The target is small ribosomal subunit protein uS15, and the binder is an antibody Fv made of a VH and a VL.

Target sequence: MPITKEEKQKVIQEFARFPGDTGSTEVQVALLTLRINRLSEHLKVHKKDHHSHRGLLMMVGQRRRLLRYLQREDPERYRALIEKLGIRG

Starting design, VH then VL: VH: EVQLVQSGAEVKKPGDSLKISCKGSGYSFTFSYIGWVRQKPGKGLEWMGIIDAFDSDTRYSPSSLGQVSISVDKSISTAYLQWSSLKASDTAMYYCARLTQDVTPGGIYYYLAYWGQGTLVTVSS VL: QSVLTQPPSVSAAPGQKVTISCSGSNSNIENNYMSWYQQLPETAPKLLIYENSNRASGIPDRFSGSKSGTSATLGITGLQTGDEADYYCGTWLISEDLWVFGTGTKVTVL

Computed backbone of the complex, before any changes:
Amino acid sequence: MPITKEEKQKVIQEFARFPGDTGSTEVQVALLTLRINRLSEHLKVHKKDHHSHRGLLMMVGQRRRLLRYLQREDPERYRALIEKLGIRG
Amino acid sequence: EVQLVQSGAEVKKPGDSLKISCKGSGYSFTFSYIGWVRQKPGKGLEWMGIIDAFDSDTRYSPSSLGQVSISVDKSISTAYLQWSSLKASDTAMYYCARLTQDVTPGGIYYYLAYWGQGTLVTVSS
Amino acid sequence: QSVLTQPPSVSAAPGQKVTISCSGSNSNIENNYMSWYQQLPETAPKLLIYENSNRASGIPDRFSGSKSGTSATLGITGLQTGDEADYYCGTWLISEDLWVFGTGTKVTVL
Repeated sequence: MPITKEEKQKVIQEFARFPGDTGSTEVQVALLTLRINRLSEHLKVHKKDHHSHRGLLMMVGQRRRLLRYLQREDPERYRALIEKLGIRG
Repeated sequence: EVQLVQSGAEVKKPGDSLKISCKGSGYSFTFSYIGWVRQKPGKGLEWMGIIDAFDSDTRYSPSSLGQVSISVDKSISTAYLQWSSLKASDTAMYYCARLTQDVTPGGIYYYLAYWGQGTLVTVSS
Repeated sequence: QSVLTQPPSVSAAPGQKVTISCSGSNSNIENNYMSWYQQLPETAPKLLIYENSNRASGIPDRFSGSKSGTSATLGITGLQTGDEADYYCGTWLISEDLWVFGTGTKVTVL
């Protein structure tokens, strides 16, 4: 279930910190969250897909590192982001 | 801040249709999972079902399947719970809740971090 | 459907400790995180404990949670009249792809 260009762009616009922002921590975390959620749905049906499960864990680790970075550098942006996304960092 | 504001109390008769709402603010609707919880008078909390606001994928508890419909309107960040024909046994308090997701090596789990204020539905002849 | 069983009621005097058990009928509890919810009279539930033992924001440390095997426990020390409420455990059942609440426990302060 690949992520469409339209879905990606909607998430970028929703989390951009300024017009044209495609690379801030918020945008990166939001895009990872979209990918994590989509892969999680895939794994509910394909429970023996160990390759995709490993990919899920790698993306979760990457998101955690970005969140820890944001938490250290700007705790208010961190708190707003996890609340907006509905995730635990 | 995250807020879930539900529609007001309803007094209905058996056979009436009804649609109650749960409007969210302060969060991304794109990433929202919204659940509905029923509490009949003097009883405990009972899970009814969940909707993924991103694609409207919906899961119902066995007791709710075929009895109610859960839906969303993304344009106004609102989730709905709907009956086509109410029964007296539908008299209850109905809560919406926004789930928080945590992803672990063992799987994905959720907890109910934010709650609406409740909508009392009274169905009497 | 899986059932999370709680005692119907517990009671104690102010300042005392109460514990509330939450027992499952299958091993999904062993592999899942439990959360606990407080419902004060005529109010919506609110999150107390998530991930078995972590307190939600603003919850005092006299509320504690733990899990062992197929059972989870909520502890309330220093019981206060404001703690008089219904308490529910809950978890996401991965095998069922659904949420389940415990049967609920009424805490009475004597």

The structures described here, like the verdicts on binding, are computer predictions, and none has been tested by measurement. Residues are numbered sequentially along each chain.

## Step 1: VL Tyr50Ile

The change is Tyr50Ile in VL, at a framework position beside the second CDR loop. In the starting design, Tyr50 lies against the target's Arg88, near the end of the chain shown. Isoleucine is also nonpolar, but smaller and without a ring.

Introduced into the starting design, Tyr50Ile is predicted to produce a large loss in binding to the target. The model no longer settles on a reliable placement for the complex, so no new contacts can be read. A likely reason is that isoleucine lacks the flat aromatic face that tyrosine can offer to an arginine. Tyr50 stays.

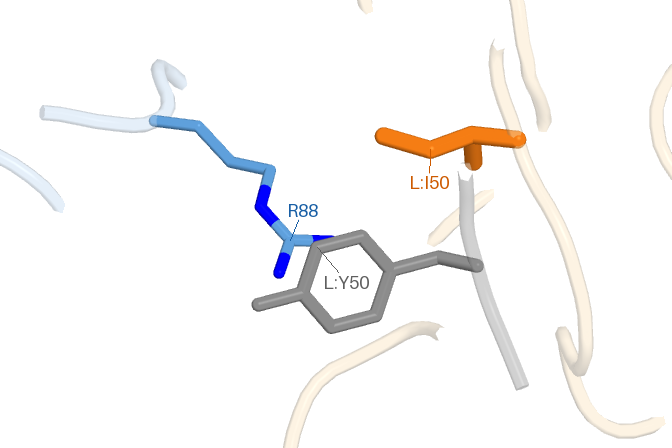
VL Tyr50Ile beside the target's Arg88, with the old side chain in gray, the new one in orange and the target residue in blue. Only one of the repeated predictions is pictured each time, with dashes for its possible hydrogen bonds; the text follows the consensus of the predictions, so the two can differ.

## Step 2: VH Asp55Asn with Gly106Arg

Two changes are made together in VH: Asp55Asn in CDR-H2 and Gly106Arg in CDR-H3. Neither Asp55 nor Gly106 has a lasting contact with the target. The first change removes a negative charge, and the second adds a long, positively charged side chain.

Note: Asp55Asn with Gly106Arg is expected to strengthen the complex with the target by a large margin. Yet Asn55 and Arg106 also lack lasting contacts, so the modelled interface does not explain the gain. The pair makes the binder more positive overall, but whether that matters is open, as is each change's share. Both are carried forward in the best design so far.

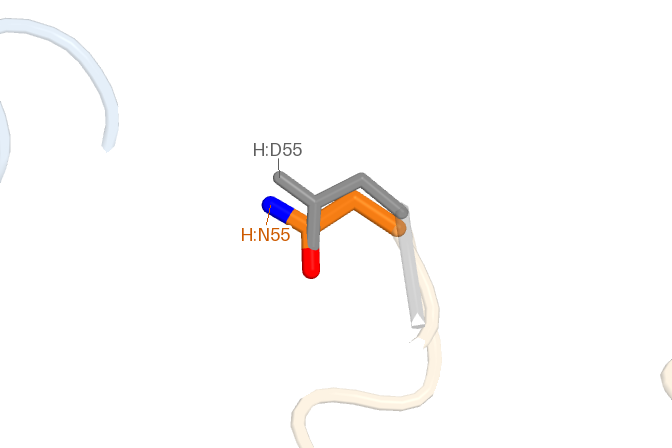
VH Asp55Asn, old and new side chains, with no target residue close enough to be drawn.

## Step 3: VH Phe31Val

The change is Phe31Val in CDR-H1. Phe31 sits among the target's Val11, Phe15, Thr33, Leu34 and Leu85, a largely nonpolar pocket between helices. Valine is nonpolar too, but much shorter.

Phe31Val, when placed in the best design so far, is predicted to shift binding to the target unfavorably, and by a lot. Val31 reaches only Leu85; the other four contacts are gone. The likely reason is size: valine is too small to fill the space that phenylalanine occupied. The best design so far keeps Phe31.

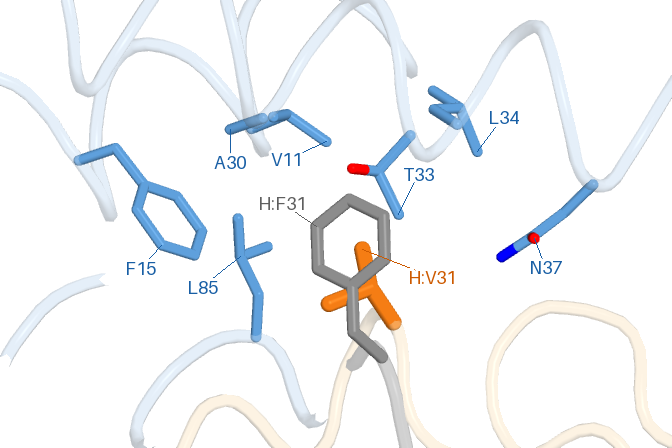
VH Phe31Val at the pocket formed by the target's Val11, Phe15, Thr33, Leu34 and Leu85.

## Step 4: VH Ser28Phe with Tyr111Pro

This step joins Ser28Phe in CDR-H1 to Tyr111Pro in CDR-H3, both in VH. Ser28 hydrogen-bonds to the target's Glu14, touches Phe15 and Lys84, and shares a backbone-to-backbone hydrogen bond with Lys84. Tyr111 only grazes Arg88.

Introduced into the best design so far, Ser28Phe with Tyr111Pro is predicted to produce a large loss in binding to the target. The complex cannot be modelled with confidence, so the fate of these contacts is unknown. Phenylalanine is bulkier than serine and has no hydroxyl for Glu14, which may contribute, but the two changes cannot be separated. Neither is kept.

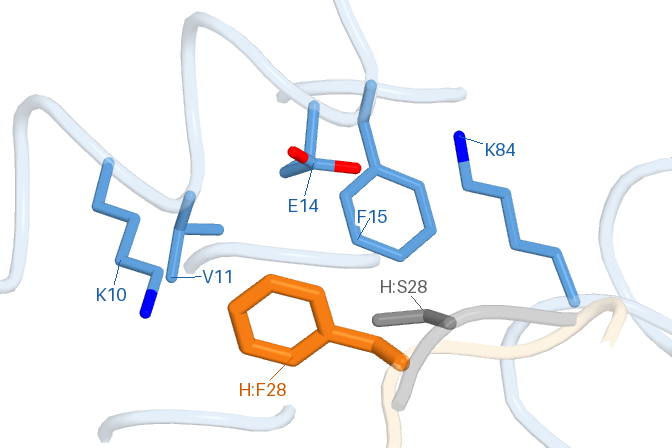
VH Ser28Phe near the target's Glu14, Phe15 and Lys84.

## Step 5: VL Glu51Tyr

The change is Glu51Tyr in CDR-L2 of VL. Glu51 lies against the target's Arg88 and forms a salt bridge with it. Tyrosine could still cover the arginine, but brings no negative charge.

Note: Glu51Tyr is expected to weaken the complex with the target, plainly though not drastically. Tyr51 does rest against Arg88, but the salt bridge is lost. Elsewhere, VH Gln101 loses its hydrogen bond to the target's Asn37. The likely reason is that surface contact alone does not make up for the missing charge pair. Glu51 remains in the best design so far.

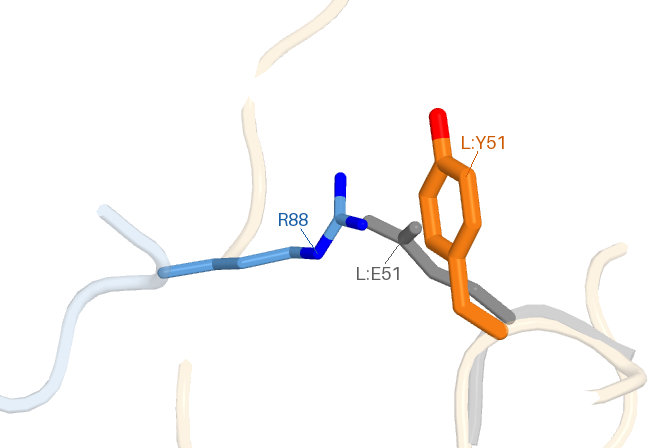
VL Glu51Tyr facing the target's Arg88.

## Step 6: VH Phe31Arg

VH position 31 is changed again, this time as Phe31Arg. The phenylalanine still touches Val11, Phe15, Thr33, Leu34 and Leu85 of the target. Arginine is long enough to reach into such a pocket, but carries a positive charge.

Phe31Arg, when placed in the best design so far, is predicted to shift binding to the target unfavorably, again by a lot. The prediction gives no dependable arrangement of the two partners. The likely reason is that a charged group is poorly suited to mostly nonpolar surroundings, whatever its length. Phe31 stays.

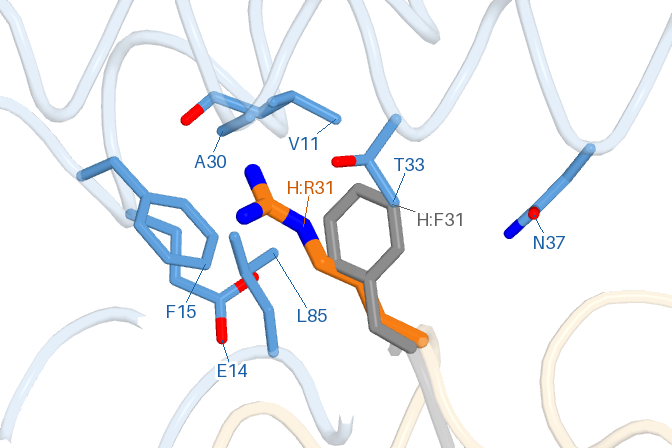
VH Phe31Arg laid onto the earlier design's pose, near the target's Val11, Phe15, Thr33 and Leu85.

## Step 7: VH Phe31Tyr

The next change is Phe31Tyr in VH. It keeps the aromatic ring that meets Val11, Phe15, Thr33, Leu34 and Leu85, and adds one hydroxyl group.

Introduced into the best design so far, Phe31Tyr is predicted to produce a large loss in binding to the target. Tyr31 still touches Phe15, Thr33, Leu34 and Leu85, and its side chain hydrogen-bonds to the backbone of Ala30. It loses Val11, and VL Tyr50 loses its contact with Arg88. The added polar group may fit this pocket poorly, though the contacts alone do not account for so large a drop. The best design so far still has Phe31.

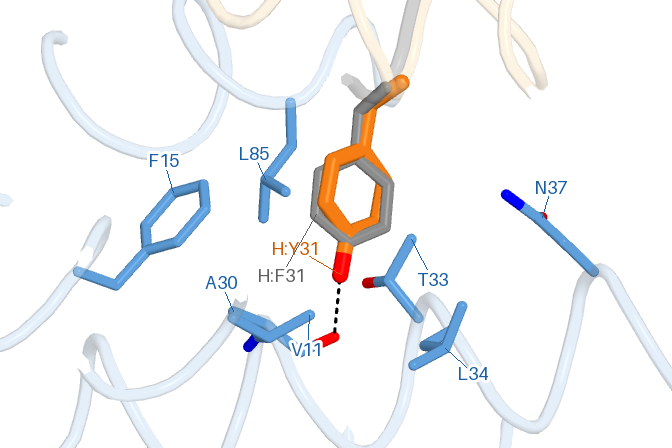
VH Phe31Tyr with the target's Phe15, Ala30, Thr33, Leu34 and Leu85.

## Step 8: VH Phe31Met

Phe31Met replaces the ring at VH position 31 with a long, flexible, unbranched side chain that is still nonpolar. The residue being replaced has the same five target neighbors as before: Val11, Phe15, Thr33, Leu34 and Leu85.

Note: Phe31Met is expected to strengthen the complex with the target by a large margin. Met31 keeps all of those neighbors except Val11, which VH Phe54 now touches. VH Tyr33 gains contact with Asn37, and VH Gln101 gains a hydrogen bond to Arg63, while VH Ile108 leaves Ser40. Methionine's flexibility probably lets it fill the pocket while neighboring residues settle closer. Met31 joins the best design so far.

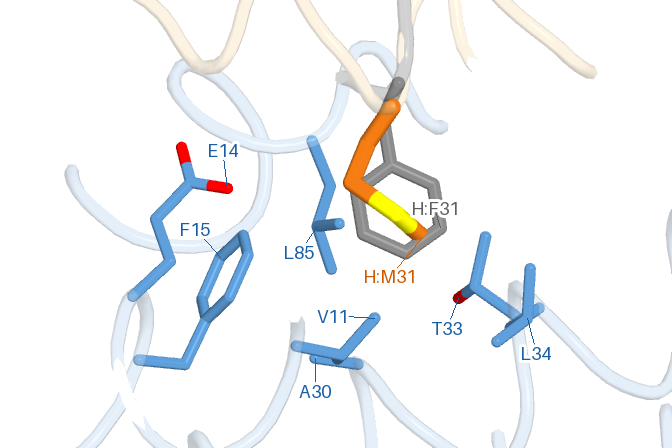
VH Phe31Met in the pocket lined by the target's Phe15, Thr33, Leu34 and Leu85.

## Step 9: VH Phe54Tyr

The change is Phe54Tyr in CDR-H2 of VH. Phe54 touches the target's Glu7, Val11 and Leu34. Tyrosine keeps the ring and adds a hydroxyl.

Phe54Tyr, when placed in the best design so far, is predicted to shift binding to the target unfavorably by a wide margin. Tyr54 gains a hydrogen bond to Glu7 and keeps its contact with Leu34, but loses Val11. Nearby, VH Thr30 loses its hydrogen bond to Glu14, and VH Tyr33 leaves Asn37. The new hydrogen bond probably does not repay what is lost around it. Phe54 stays.

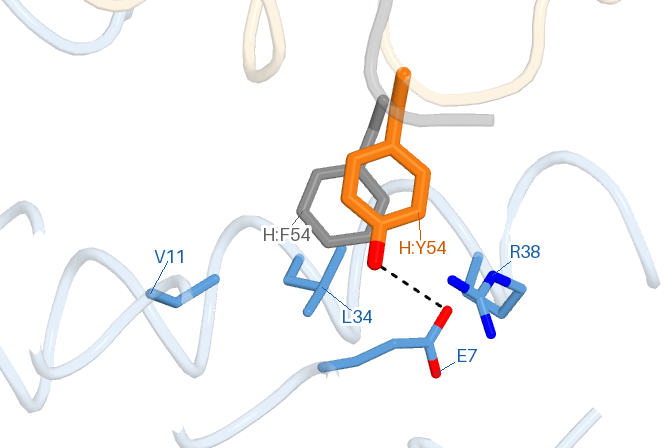
VH Phe54Tyr near the target's Glu7, Val11 and Leu34.

## Step 10: VH Asp102Thr

The change is Asp102Thr in CDR-H3 of VH. Asp102 lies against the target's Arg88. Threonine is similar in size, but uncharged.

Introduced into the best design so far, Asp102Thr is predicted to produce a plain loss in binding to the target. Thr102 has only a marginal contact with Arg88, although VH Ile108 regains Ser40. The likely reason is the loss of a negative charge beside a positively charged arginine. Asp102 is retained.

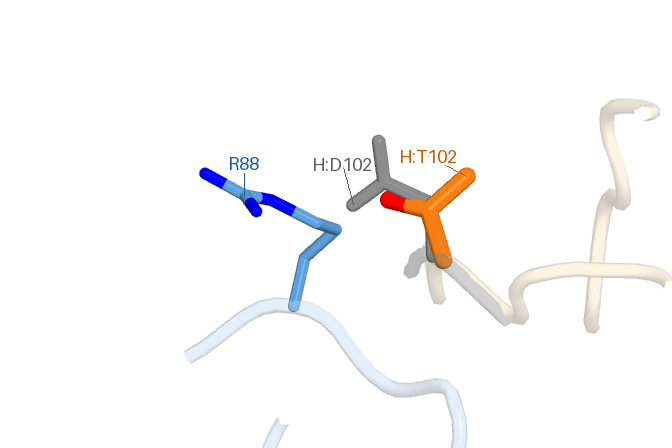
VH Asp102Thr next to the target's Arg88.

## Step 11: VH Tyr27Asn

The change is Tyr27Asn in CDR-H1 of VH. Tyr27 lies along the target's Lys84. Asparagine is shorter, polar and without a ring.

Note: Tyr27Asn is expected to weaken the complex with the target severely. No trustworthy pose emerges, so nothing can be said about what Asn27 touches. Asparagine probably offers too little surface to cover the lysine as tyrosine does. The best design so far keeps Tyr27.

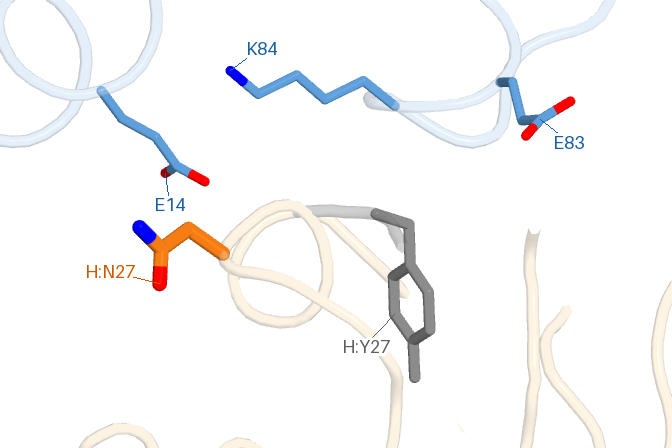
VH Tyr27Asn laid onto the earlier design's pose, near the target's Lys84.

## Step 12: VH Asn55Gln with Gln101Tyr

Two VH changes are made together: Asn55Gln in CDR-H2 and Gln101Tyr in CDR-H3. Asn55 just reaches the target's Arg38. Gln101 does much more: it hydrogen-bonds to Asn37 and Arg63, touches Ile87, and shares backbone-to-backbone hydrogen bonds with Gly86 and Arg88.

Asn55Gln with Gln101Tyr, when placed in the best design so far, is predicted to shift binding to the target unfavorably by a large amount. Gln55 makes fuller contact with Arg38. Tyr101 keeps the bond to Asn37 and the backbone pairing, but loses Arg63. VH Thr30 also loses its hydrogen bond to Glu14. The missing Arg63 bond may matter, but the changes were not tried apart. Neither is kept.

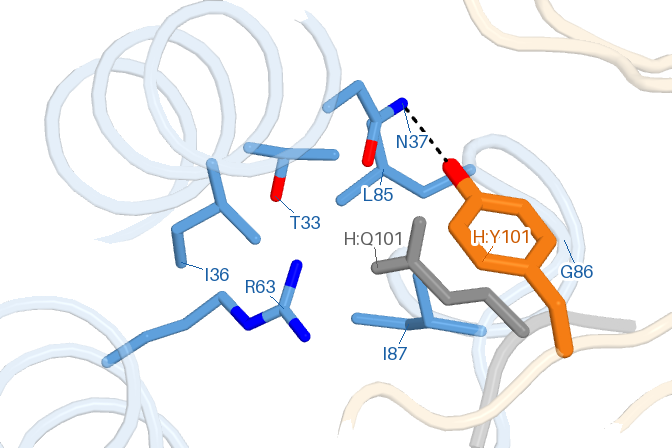
VH Gln101Tyr among the target's Asn37, Arg63, Gly86 and Ile87.

## Step 13: VH Met31Thr

VH position 31 now changes from its new residue, as Met31Thr. Met31 touches the target's Phe15, Thr33, Leu34 and Leu85. Threonine is short and carries a hydroxyl.

Introduced into the best design so far, Met31Thr is predicted to produce a large loss in binding to the target. The modelled complex is too uncertain to assign contacts to Thr31. The likely reason is that threonine is both too small and too polar for this pocket. Met31 stays.

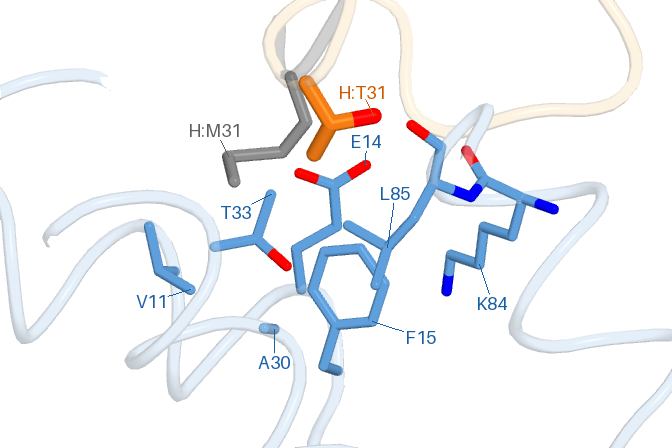
VH Met31Thr laid onto the earlier design's pose, near the target's Phe15, Thr33 and Leu85.

## Step 14: VL Asp97Tyr

The change is Asp97Tyr in CDR-L3 of VL. Asp97 touches the target's Lys44 and forms a salt bridge with it. Tyrosine gives up that charge for a larger aromatic surface.

Note: Asp97Tyr is expected to strengthen the complex with the target, by a plain margin. Tyr97 still lies against Lys44. VH Asp57 now forms a salt bridge with that lysine, VH Arg59 touches it too, and VH Ile108 reaches Leu56. It seems that the ring can cover the lysine while Asp57 supplies the opposite charge. Tyr97 enters the best design so far.

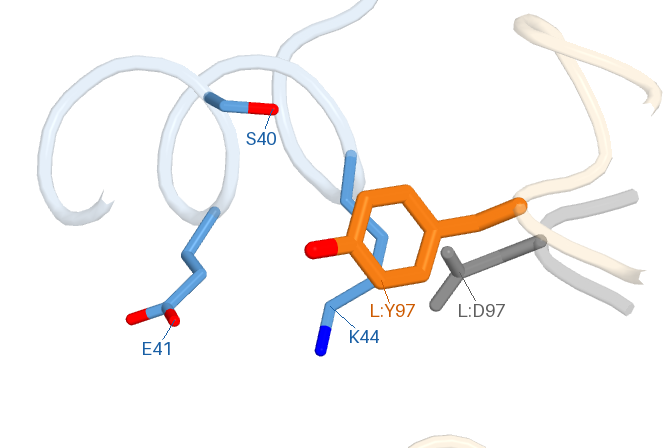
VL Asp97Tyr near the target's Ser40, Glu41 and Lys44.

## Step 15: VH Phe54Asn with VL Tyr97Gln

This step changes both chains: Phe54Asn in VH and Tyr97Gln in VL. Phe54 touches the target's Glu7, Val11 and Leu34, while Tyr97 covers Lys44.

Phe54Asn with Tyr97Gln, when placed in the best design so far, is predicted to shift binding to the target unfavorably, to a plain degree. Asn54 hydrogen-bonds to Arg38 but loses all three former neighbors; Gln97 still touches Lys44. VH Thr30 loses its bond to Glu14. Losing nonpolar contact at position 54 is a likely factor, though the pair cannot be split. Phe54 and Tyr97 both remain.

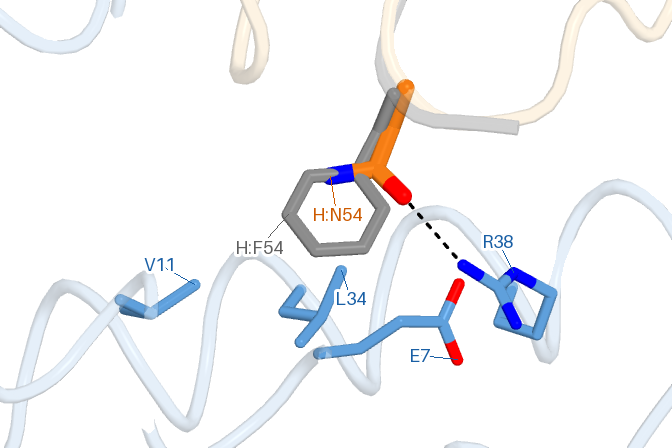
VH Phe54Asn near the target's Glu7, Val11, Leu34 and Arg38.

## Step 16: VH Phe54Asp with VL Tyr97Gln

Tyr97Gln in VL returns, now paired with Phe54Asp in VH. The residues replaced are again Phe54, set against Glu7, Val11 and Leu34, and Tyr97, set against Lys44.

Introduced into the best design so far, Phe54Asp with Tyr97Gln is predicted to produce a large loss in binding to the target. The model finds no convincing pose. Only position 54 differs from the previous pair, so aspartate appears worse there than asparagine, perhaps because its negative charge sits near Glu7. The best design so far is unchanged.

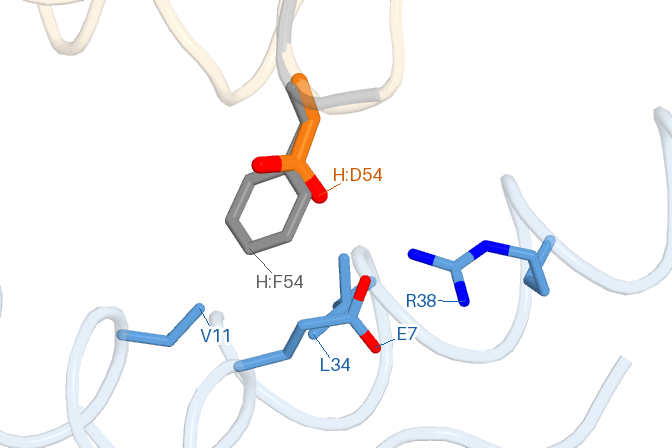
VH Phe54Asp laid onto the earlier design's pose, near the target's Glu7, Val11 and Leu34.

## Step 17: VH Val103Met

The change is Val103Met in CDR-H3 of VH. Val103 touches the target's Val60. Methionine is longer, but also nonpolar.

Note: Val103Met is expected to leave the complex with the target essentially unchanged. Met103 touches Val60 just as valine does. The extra length seems to bring no further lasting contact. Val103 is kept.

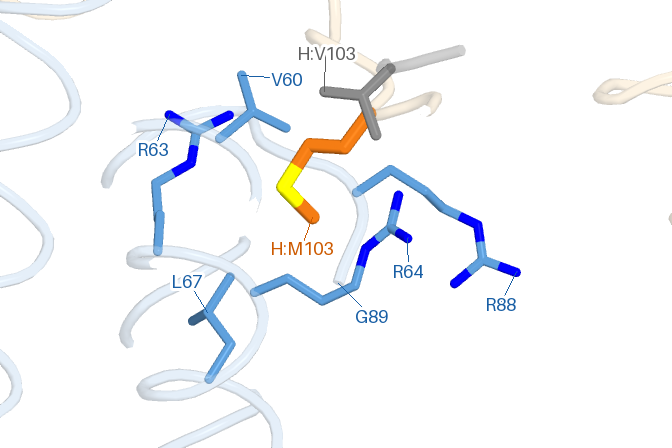
VH Val103Met near the target's Val60.

## The final design

The overall best is the design from step 14. It differs from the start by Phe31Met, Asp55Asn and Gly106Arg in VH and Asp97Tyr in VL, and its predicted gain over the start is large.

Final design, VH then VL: VH: EVQLVQSGAEVKKPGDSLKISCKGSGYSFTMSYIGWVRQKPGKGLEWMGIIDAFNSDTRYSPSSLGQVSISVDKSISTAYLQWSSLKASDTAMYYCARLTQDVTPRGIYYYLAYWGQGTLVTVSS VL: QSVLTQPPSVSAAPGQKVTISCSGSNSNIENNYMSWYQQLPETAPKLLIYENSNRASGIPDRFSGSKSGTSATLGITGLQTGDEADYYCGTWLISEYLWVFGTGTKVTVL

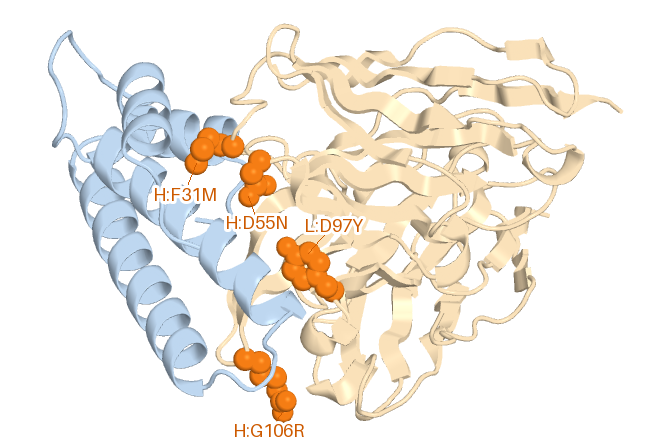
The final complex, with the target in pale blue, the binder in pale orange and the changed side chains as orange spheres.

## What this target favors

The predictions favor a long, flexible, nonpolar side chain at VH position 31, in the pocket of Phe15, Thr33, Leu34 and Leu85. Methionine does best there; phenylalanine is workable, while valine, threonine, tyrosine and arginine are all much worse. Phenylalanine is favored at VH position 54, against Glu7, Val11 and Leu34. Tyrosine is worse there, and so are asparagine and aspartate, though those two came with a second change.

Around Arg88, the predictions favor VL Tyr50 for its ring and VL Glu51 and VH Asp102 for their negative charge. VH Tyr27 suits Lys84. At Lys44, an aromatic residue at VL position 97 works well with VH Asp57 nearby. VH Ser28 and Gln101 are best left alone, though each was tested only alongside another change. VH position 103 tolerates either valine or methionine. The benefit of Asn55 with Arg106 is predicted to be large, but remains unexplained and unshared between them.

What to avoid is a small or polar residue in the position 31 pocket, a negative charge near Glu7, and the loss of aromatic or acidic partners from the target's exposed lysines and arginines.